# Designing a minibinder against a bacterial MaoC-like protein

The binder covered two neighboring surfaces of a bacterial MaoC-like domain-containing protein: a set of β-strands with adjoining loops, and a patch of helices and loops. All structures and binding effects described here were computed, not measured.

Target sequence: MPLLNQDNLLDLVGQSIGTSSWIKVEQSRIDAFAECTGDRQWIHIDVERARRESPFGAPVAHGFLTLSLLPIATYELLSGLNATQSVNYGIDKLRFMSPVLVGSRVRNHMKLLAAEPREDGWTLLRTENTVEIEGQTKPALVAVSLGLFSWS

Starting binder, 85 residues: MDKDDLFDSDLSERIIDAALFAIEFMKKEFKAGTGKSYREIYREAKAKLDEYLEDHGLDDIDLQVLVYIDDDNNFYGAEMYVSPK

The predicted pose of the binder on its target:
């Protein structure tokens, strides 16, 4: 695929931008997220209780932890855009679709929904992000993200 | 079913009704104090939920509901996961 730029980006509307690298969701990552956010529900951090009592037999990541991995996956995928600056504007839609058990690997599949160039040199991108769980057909989540990108 | 359908407002309301049905079942089971484990109650609730989904024309939906129960067996929150089958 040729390097993306503001001019050829519009040709990709409706198409896949790519798939990010795998990220492993280890217990240490879940524990750090719980500490950072204060969400210490037993199903995420109480390893022994989750083993005994969880319907999954293991701790599960916070849904928002999985969402929080999108920025680094987005940066990886959009590095081919040659953009010099970016702004994370927000999320239009989000659904949590499957639990992410401790030790799972996840990666993002990004589809370009819209690209709206602006007169100020920024382009507004709307992307559909589907977070895959390795070995499963159902994704962890689907999110429509908004970002601004600049090429100078 | 397409994952984009999950954002349809009418479907979302029906999914919410199903989730609340499962929550009420689990609340009653925990409050009854039968000695069943969380996992046992969850499995029973999931079976009831799957029947409910089928009976309400939602048999193409997979719905999981995780309730949070405190030390006094009171419900105080839940998480849900929804996907096409």
């Amino acid at each position: 695929m040729p390097l993306l730029n503001q001019d050829n980006l519009l040709d990709l509307v409706g198409q896949s931008i790519g798939t990010s690298s795998w990220i492993k969701v280890e217990q240490s990552r879940i524990d750090a997220f719980a500490e950072c956010t204060g969400d210490r529900q037993w199903i995420h951090i109480d390893v022994e209780r989750a083993r005994r009592e969880s319907p999954f037999g293991a701790p599960v990541a916070h849904g928002f932890l999985t969402l929080s991995l999108l920025p680094i996956a987005t940066y990886e995928l959009l590095s081919g855009l040659n953009a010099t600056q970016s702004v994370n504007y927000g999320i239009d839609k989000l659904r949590f679709m499957s639990p992410v058990l401790v030790g799972s690997r996840v990666r993002n599949h990004m589809k370009l929904l819209a690209a709206e160039p602006r007169e100020d040199g920024w382009t507004l991108l709307r992307t559909e992000n589907t977070v895959e769980i390795e070995g499963q057909t159902k994704p962890a989540l689907v999110a429509v993200s908004l970002g601004l990108f600049s090429w100078s | 079913m397409d994952k984009d359908d999950l954002f349809d407002s009418d479907l979302s309301e029906r999914i919410i009704d199903a989730a609340l049905f499962a929550i009420e079942f689990m609340k009653k089971e925990f409050k009854a104090g039968t000695g069943k484990s969380y996992r046992e109650i969850y499995r029973e609730a999931k079976a009831k939920l799957d029947e409910y989904l089928e009976d309400h024309g939602l048999d193409d939906i997979d719905l999981q509901v995780l309730v949070y129960i405190d030390d006094d067996n009171n419900f105080y929150g839940a998480e849900m996961y929804v996907s096409p089958k």

In the starting model, the binder's first helix lay across the target's strands, with Phe7 against target Lys93, Leu94, Arg95 and Val142. Binder Val82 paired its backbone with target Phe96, while binder Tyr38, Tyr42 and Leu66 gathered around target Pro55. Each variant was compared with the parent sequence, meaning the best design up to that point.

## Variant 1: S83E

S83E was predicted to weaken binding. Ser83, in the binder's second strand, had rested against target Met97; with glutamate, no reliable pose emerged. A longer, charged side chain may fit poorly beside this methionine.

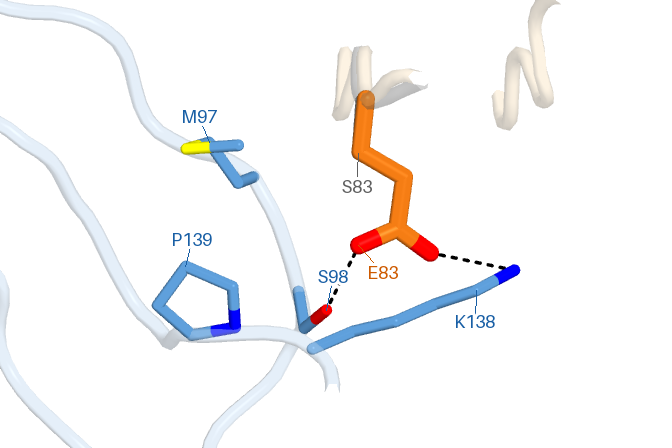
S83E near target Met97 and Lys138, with the old side chain gray, the new one orange and target residues blue. The close-ups each come from a single predicted structure, whose polar contacts are dashed; some don't hold up in repeat predictions, and the text doesn't count them.

## Variant 2: D4V, L6F, D62L

This variant was expected to be a looser binder than the parent sequence. Val4 removed a like-charge pairing with target Glu128, and Phe6 still touched target Met97. However, Leu62 could not keep the aspartate's salt bridge to target Lys138, and binder Lys3 left target Thr130 and Val142. These losses may have outweighed the electrostatic relief.

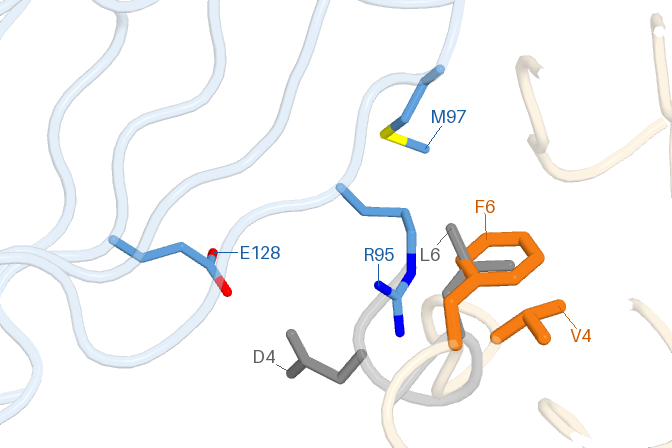
L6F and D4V with target Arg95, Met97 and Glu128.

## Variant 3: E79Q

Carrying E79Q, the binder was predicted to bind better. Glu79, in the second strand, had made no steady target contact, whereas glutamine grazed target Phe96. So light a contact explains little; removing a charge beside a nonpolar ring may have mattered more. This variant became the parent sequence.

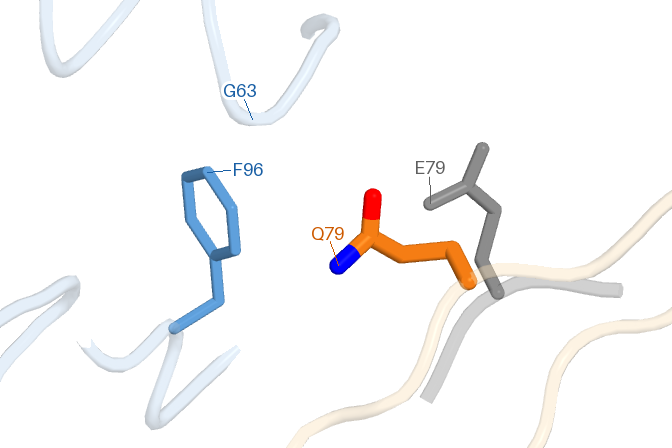
E79Q with target Gly63 and Phe96.

## Variant 4: S12T, D62E, Y81M

In complex with the target, this variant was predicted to bind less favorably than the parent sequence. Thr12 gained a hydrogen bond to target Arg95, but Glu62 lost the salt bridge to target Lys138 despite keeping its charge. Met81 retained the tyrosine's contacts with target Met97, Ser98 and Pro99, but not Phe96. Either loss could have contributed.

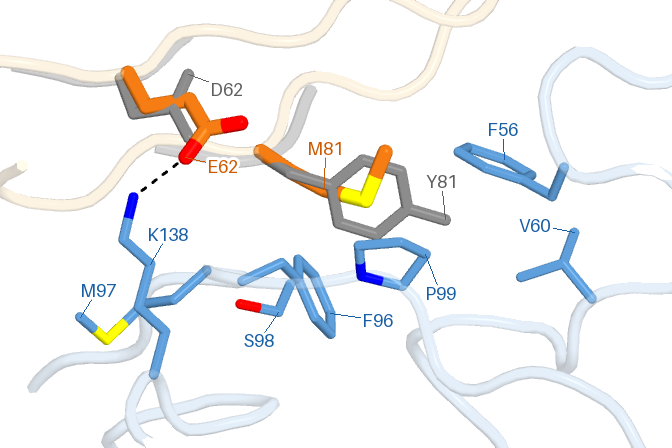
Y81M and D62E with target Phe96, Met97, Pro99 and Lys138.

## Variant 5: Y38W, L66H, Y81Q

With these substitutions, predicted affinity fell sharply, and the complex could not be modelled with confidence. Binder Tyr38 had contacted target Trp42 and Pro55, Leu66 had met target Ile43, Pro55 and Phe56, and Tyr81 had lain along target Phe96 to Pro99. Added bulk or polarity probably disrupted this largely nonpolar packing.

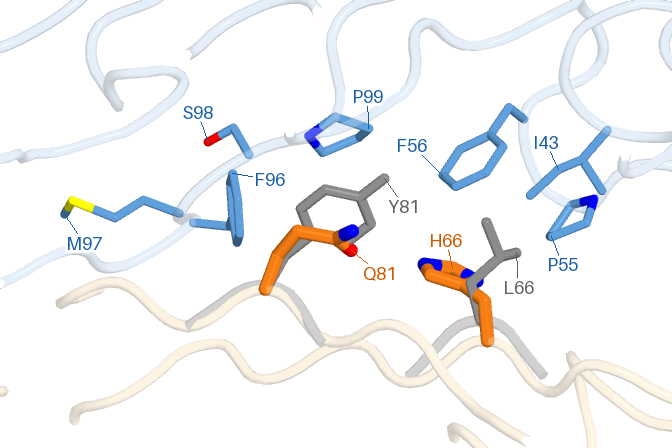
Y81Q and L66H with target Ile43, Pro55, Phe56 and Phe96.

## Variant 6: Q64N, I69V, Q79M

Together, these substitutions weakened predicted binding. In the binder's first strand, the shorter Asn64 lost glutamine's light contact with target Phe56 and Pro99, while position 69 stayed clear of the target. Met79 packed more fully against target Phe96, without a net benefit.

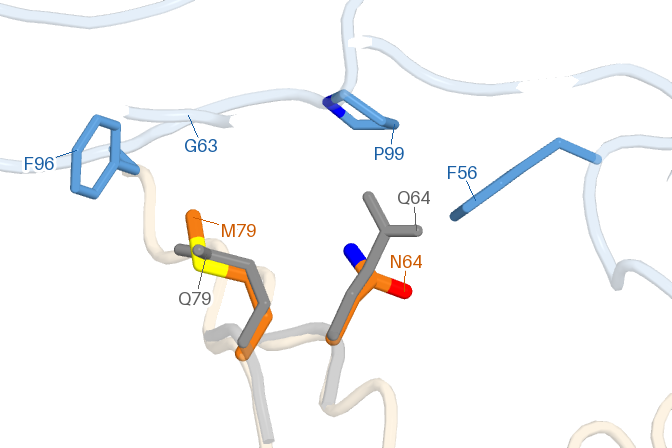
Q79M and Q64N with target Phe56, Phe96 and Pro99.

## Variant 7: F7W, R39P, K85R

The predictions placed this variant below the parent sequence. Trp7 lost phenylalanine's contact with target Val142. Pro39, in the third helix, gave up arginine's hydrogen bonds to the target backbone from Arg51 to Ser54; proline has no hydrogen-bond donor and can also distort helices. Arg85, like the lysine before it, only brushed target Lys138.

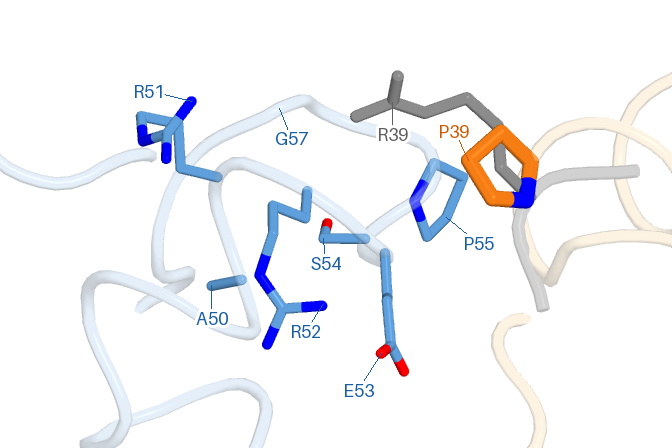
R39P with the target segment from Ala50 to Pro55.

## Variant 8: L6V

Carrying L6V, the binder was expected to bind worse. Leu6, in the first helix, had packed against target Met97. Valine instead contacted target Arg95, and binder Lys3 slipped from target Thr130 and Val142. The shorter, β-branched side chain may have altered how the helix sat.

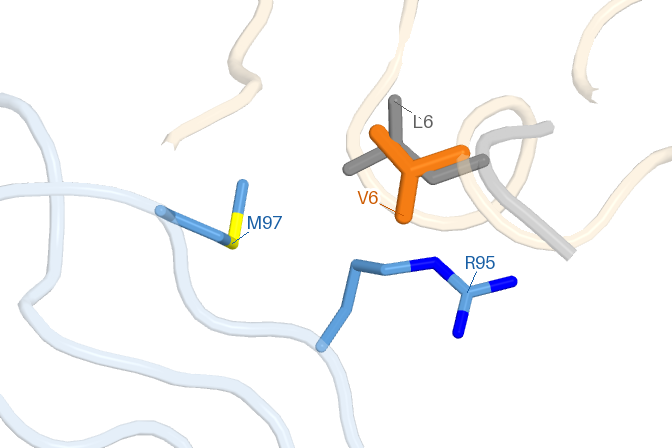
L6V with target Arg95 and Met97.

## Variant 9: Y42W, Y76L, S83A

This variant was predicted to bind more favorably and became the parent sequence. Binder Trp42 kept the contact with target Pro55, offering a broader ring, while Ala83 touched target Lys138 as well as Met97. Leu76 surrendered tyrosine's hydrogen bond to target Gln41, so that bond appeared dispensable. No substitution could be credited individually.

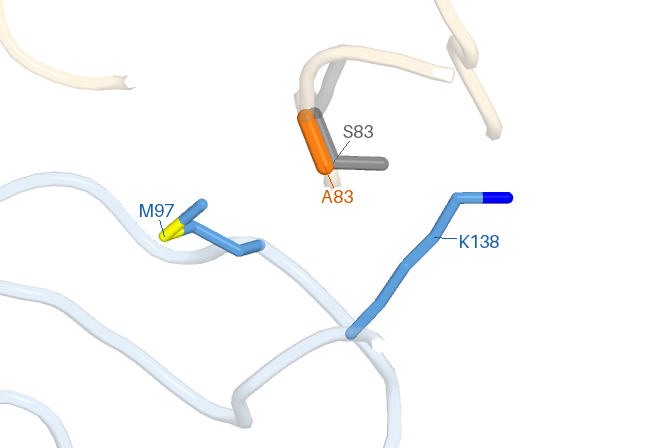
S83A with target Met97 and Lys138.

## Variant 10: F7M, R39Y, V82M

With these substitutions, computed affinity dropped steeply. Met7 lost the phenylalanine's hold on the target's strands. Tyr39 reached target Pro55 but lacked arginine's side-chain hydrogen bonds, while Met82 preserved the backbone pairing with target Phe96. The lost aromatic anchor and hydrogen bonds were both plausible causes.

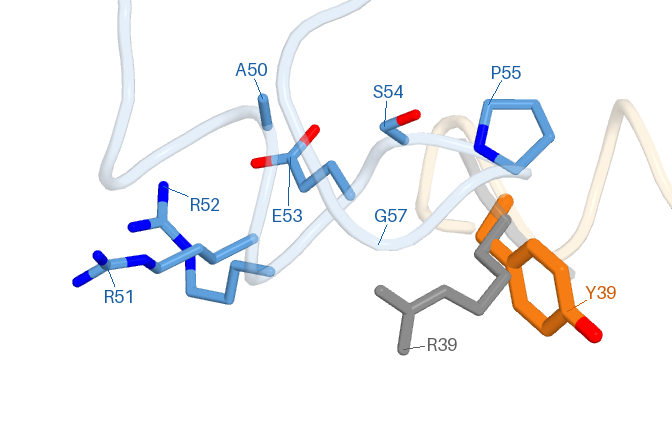
R39Y with target Arg51, Arg52, Glu53, Ser54 and Pro55.

## Variant 11: Q64N, Q79M

This pair was predicted to weaken binding. As in variant 6, Asn64 withdrew from target Phe56 and Pro99 while Met79 settled against target Phe96. The decline therefore did not require I69V, although the effects of these two substitutions remained unseparated.

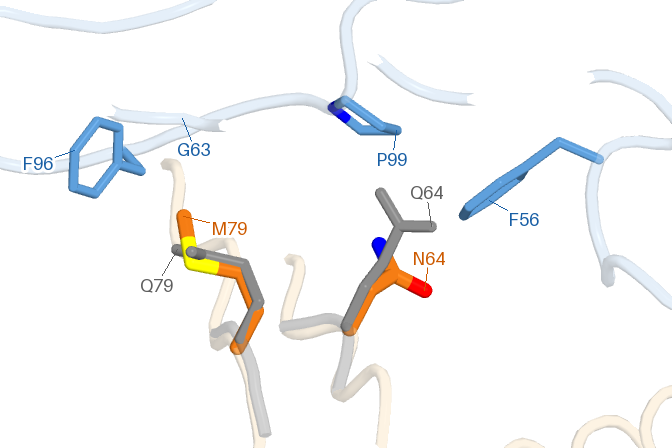
Q79M and Q64N with target Phe56, Gly63, Phe96 and Pro99.

## Variant 12: L6D, Y38F

This variant was expected to be a far looser binder, and no dependable pose was found. Binder Leu6 had lightly touched target Arg95 and Met97, and Tyr38 had contacted target Trp42, Glu53 and Pro55. Placing a carboxylate near the methionine was chemically more drastic than removing tyrosine's hydroxyl, but neither change was tested alone.

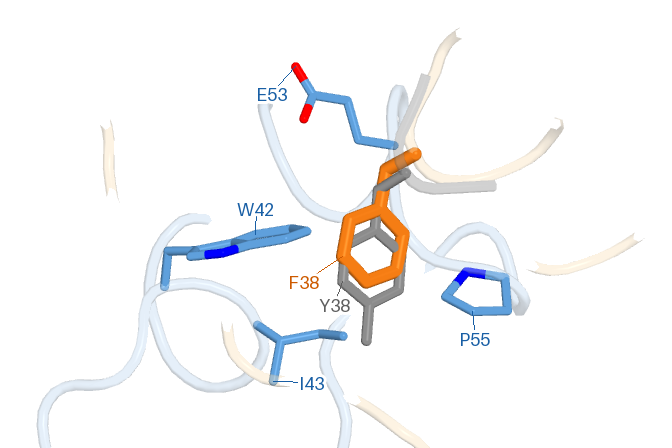
Y38F with target Trp42, Ile43, Glu53 and Pro55.

## Variant 13: L6Q, Y68Q, Y81H

Carrying these substitutions, the binder was predicted to bind much worse, and its placement was uncertain. Binder Tyr68 had packed against target Gln41 and Ile43, while Leu6 and Tyr81 both touched target Met97. More polar replacements probably supplied too little hydrophobic surface.

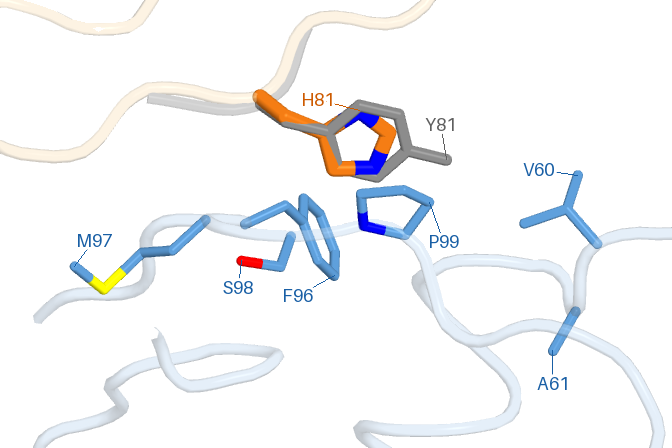
Y81H with target Phe96, Met97, Ser98 and Pro99.

## Variant 14: D10K, L20Q, R43F

In the modelled complex, this variant was predicted to bind more favorably, and it became the parent sequence. Binder Arg43 had made no steady contact, but Phe43 joined the packing around target Pro55. Aromatic rings stack well against proline, suggesting one explanation. Positions 10 and 20, in the second helix, stayed off the target, though indirect contributions were possible.

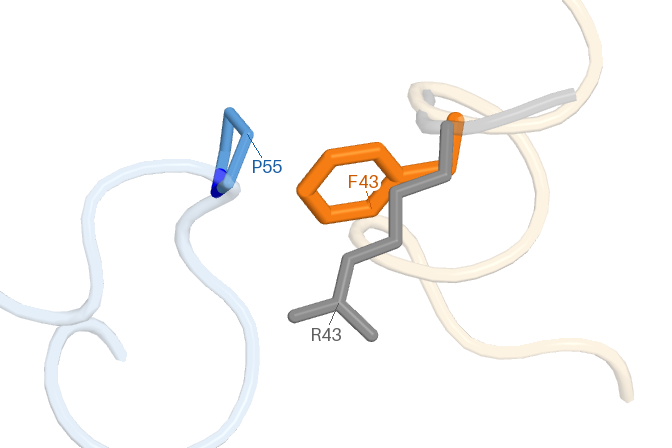
R43F with target Pro55.

## Variant 15: D4I, Y38F, Q79S

With these substitutions, predicted affinity fell. Ile4 removed the like-charge pairing with target Glu128, but binder Lys3 lost its salt bridge to that residue. Phe38 retained target Trp42 and Pro55, although binder Leu66 left the proline. Ser79, apparently too short, lost glutamine's contact with target Phe96.

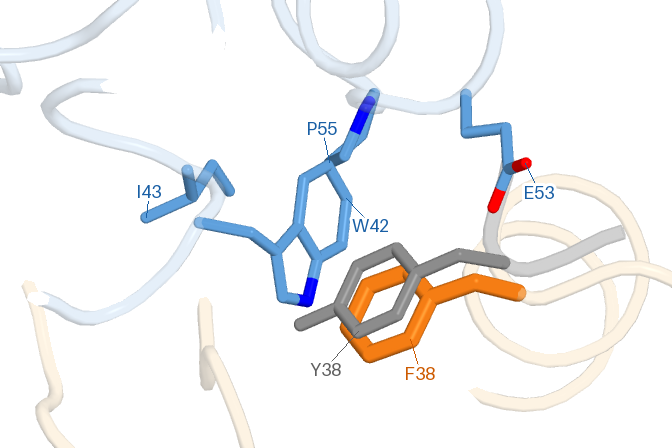
Y38F with target Trp42 and Pro55.

## Variant 16: V82L

V82L weakened modelled binding. Leucine kept the backbone hydrogen bond to target Phe96 and added packing against target Arg95, so the contacts did not explain the decline. Valine's stronger preference for β-strands may have supported the pairing better.

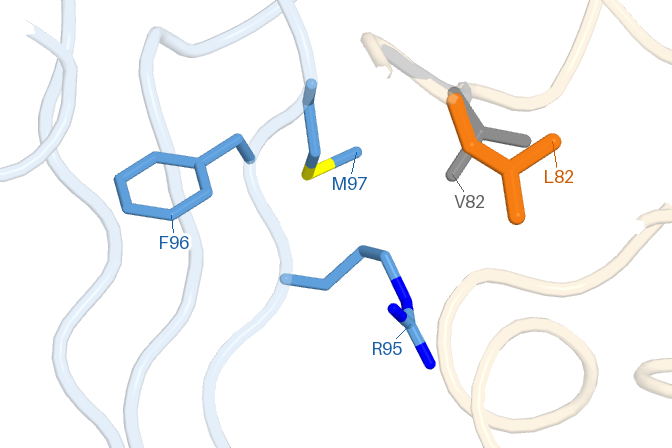
V82L with target Arg95, Phe96 and Met97.

## Variant 17: D2T, I16D

This variant was expected to be a tighter binder and became the parent sequence. Neither position 2, in the opening loop, nor position 16, in the second helix, steadily touched the target before or after. Binder Lys3 regained target Thr130, hinting at an indirect effect, but the cause remained unclear.

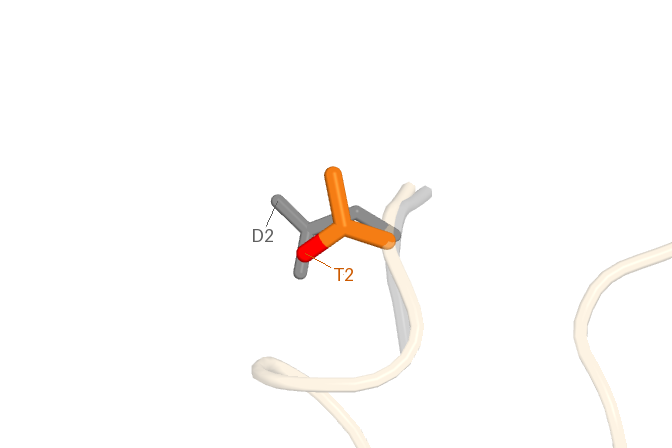
D2T, with no target residue close enough to be drawn.

## Variant 18: L6R

Carrying L6R, the binder was predicted to bind worse. Arg6 kept leucine's contacts with target Arg95 and Met97, reached target Val142 and formed a salt bridge with target Glu128. Binder Lys3, however, lost Glu128, Thr130 and Val142. Arginine appeared to displace a neighbor from an already occupied site.

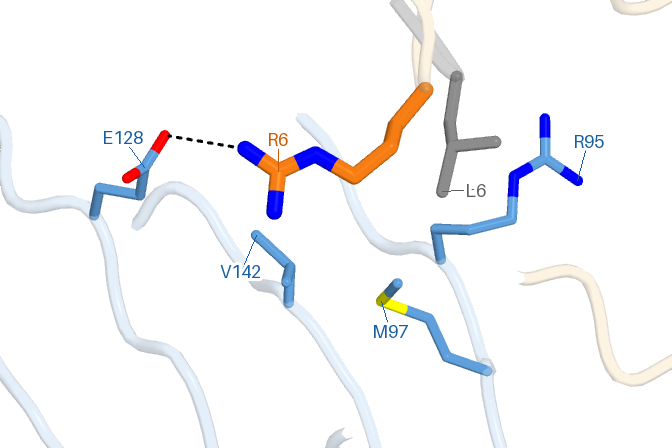
L6R with target Arg95, Met97, Glu128 and Val142.

## The final design

Variant 17 was the best overall, carrying D2T, D10K, I16D, L20Q, Y42W, R43F, Y76L, E79Q and S83A. Its interface was modelled with confidence, and its predicted binding was far better than that of the starting design.

Final sequence: MTKDDLFDSKLSERIDDAAQFAIEFMKKEFKAGTGKSYREIWFEAKAKLDEYLEDHGLDDIDLQVLVYIDDDNNFLGAQMYVAPK

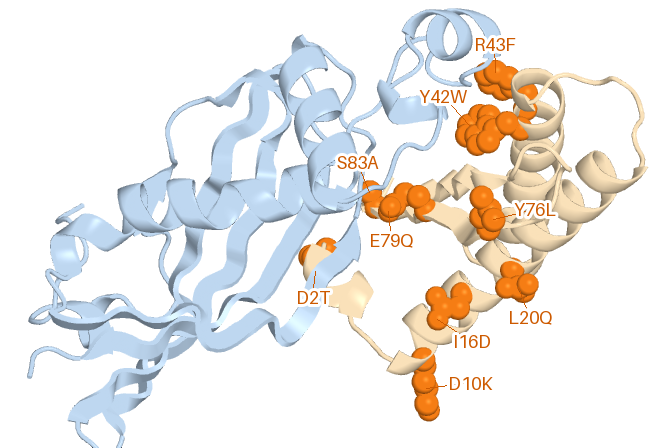
The final complex, with the target pale blue, the binder pale orange and side chains that differ from the start as orange spheres.

## What the target wants from a binder

On the target's strands, the predictions favored binder Phe7 across Lys93 to Arg95 and Val142, a medium-sized hydrophobic Leu6 beside Met97, and β-branched Val82 paired with Phe96. Along target Phe96 to Pro99, they favored an aromatic Tyr81, flanked by a neutral Gln79 and a small residue at binder position 83. Binder Lys3 and Asp62 supplied complementary charges to target Glu128 and Lys138.

Around target Pro55, the predictions favored aromatic side chains at binder positions 38, 42 and 43, with Leu66 alongside and Arg39 against target Glu53. Most of these preferences came from combined substitutions and remained tentative.

The predictions disfavored acidic side chains at binder positions 79 and 83, polar replacements at the hydrophobic packing sites, and new contacts that displaced existing ones.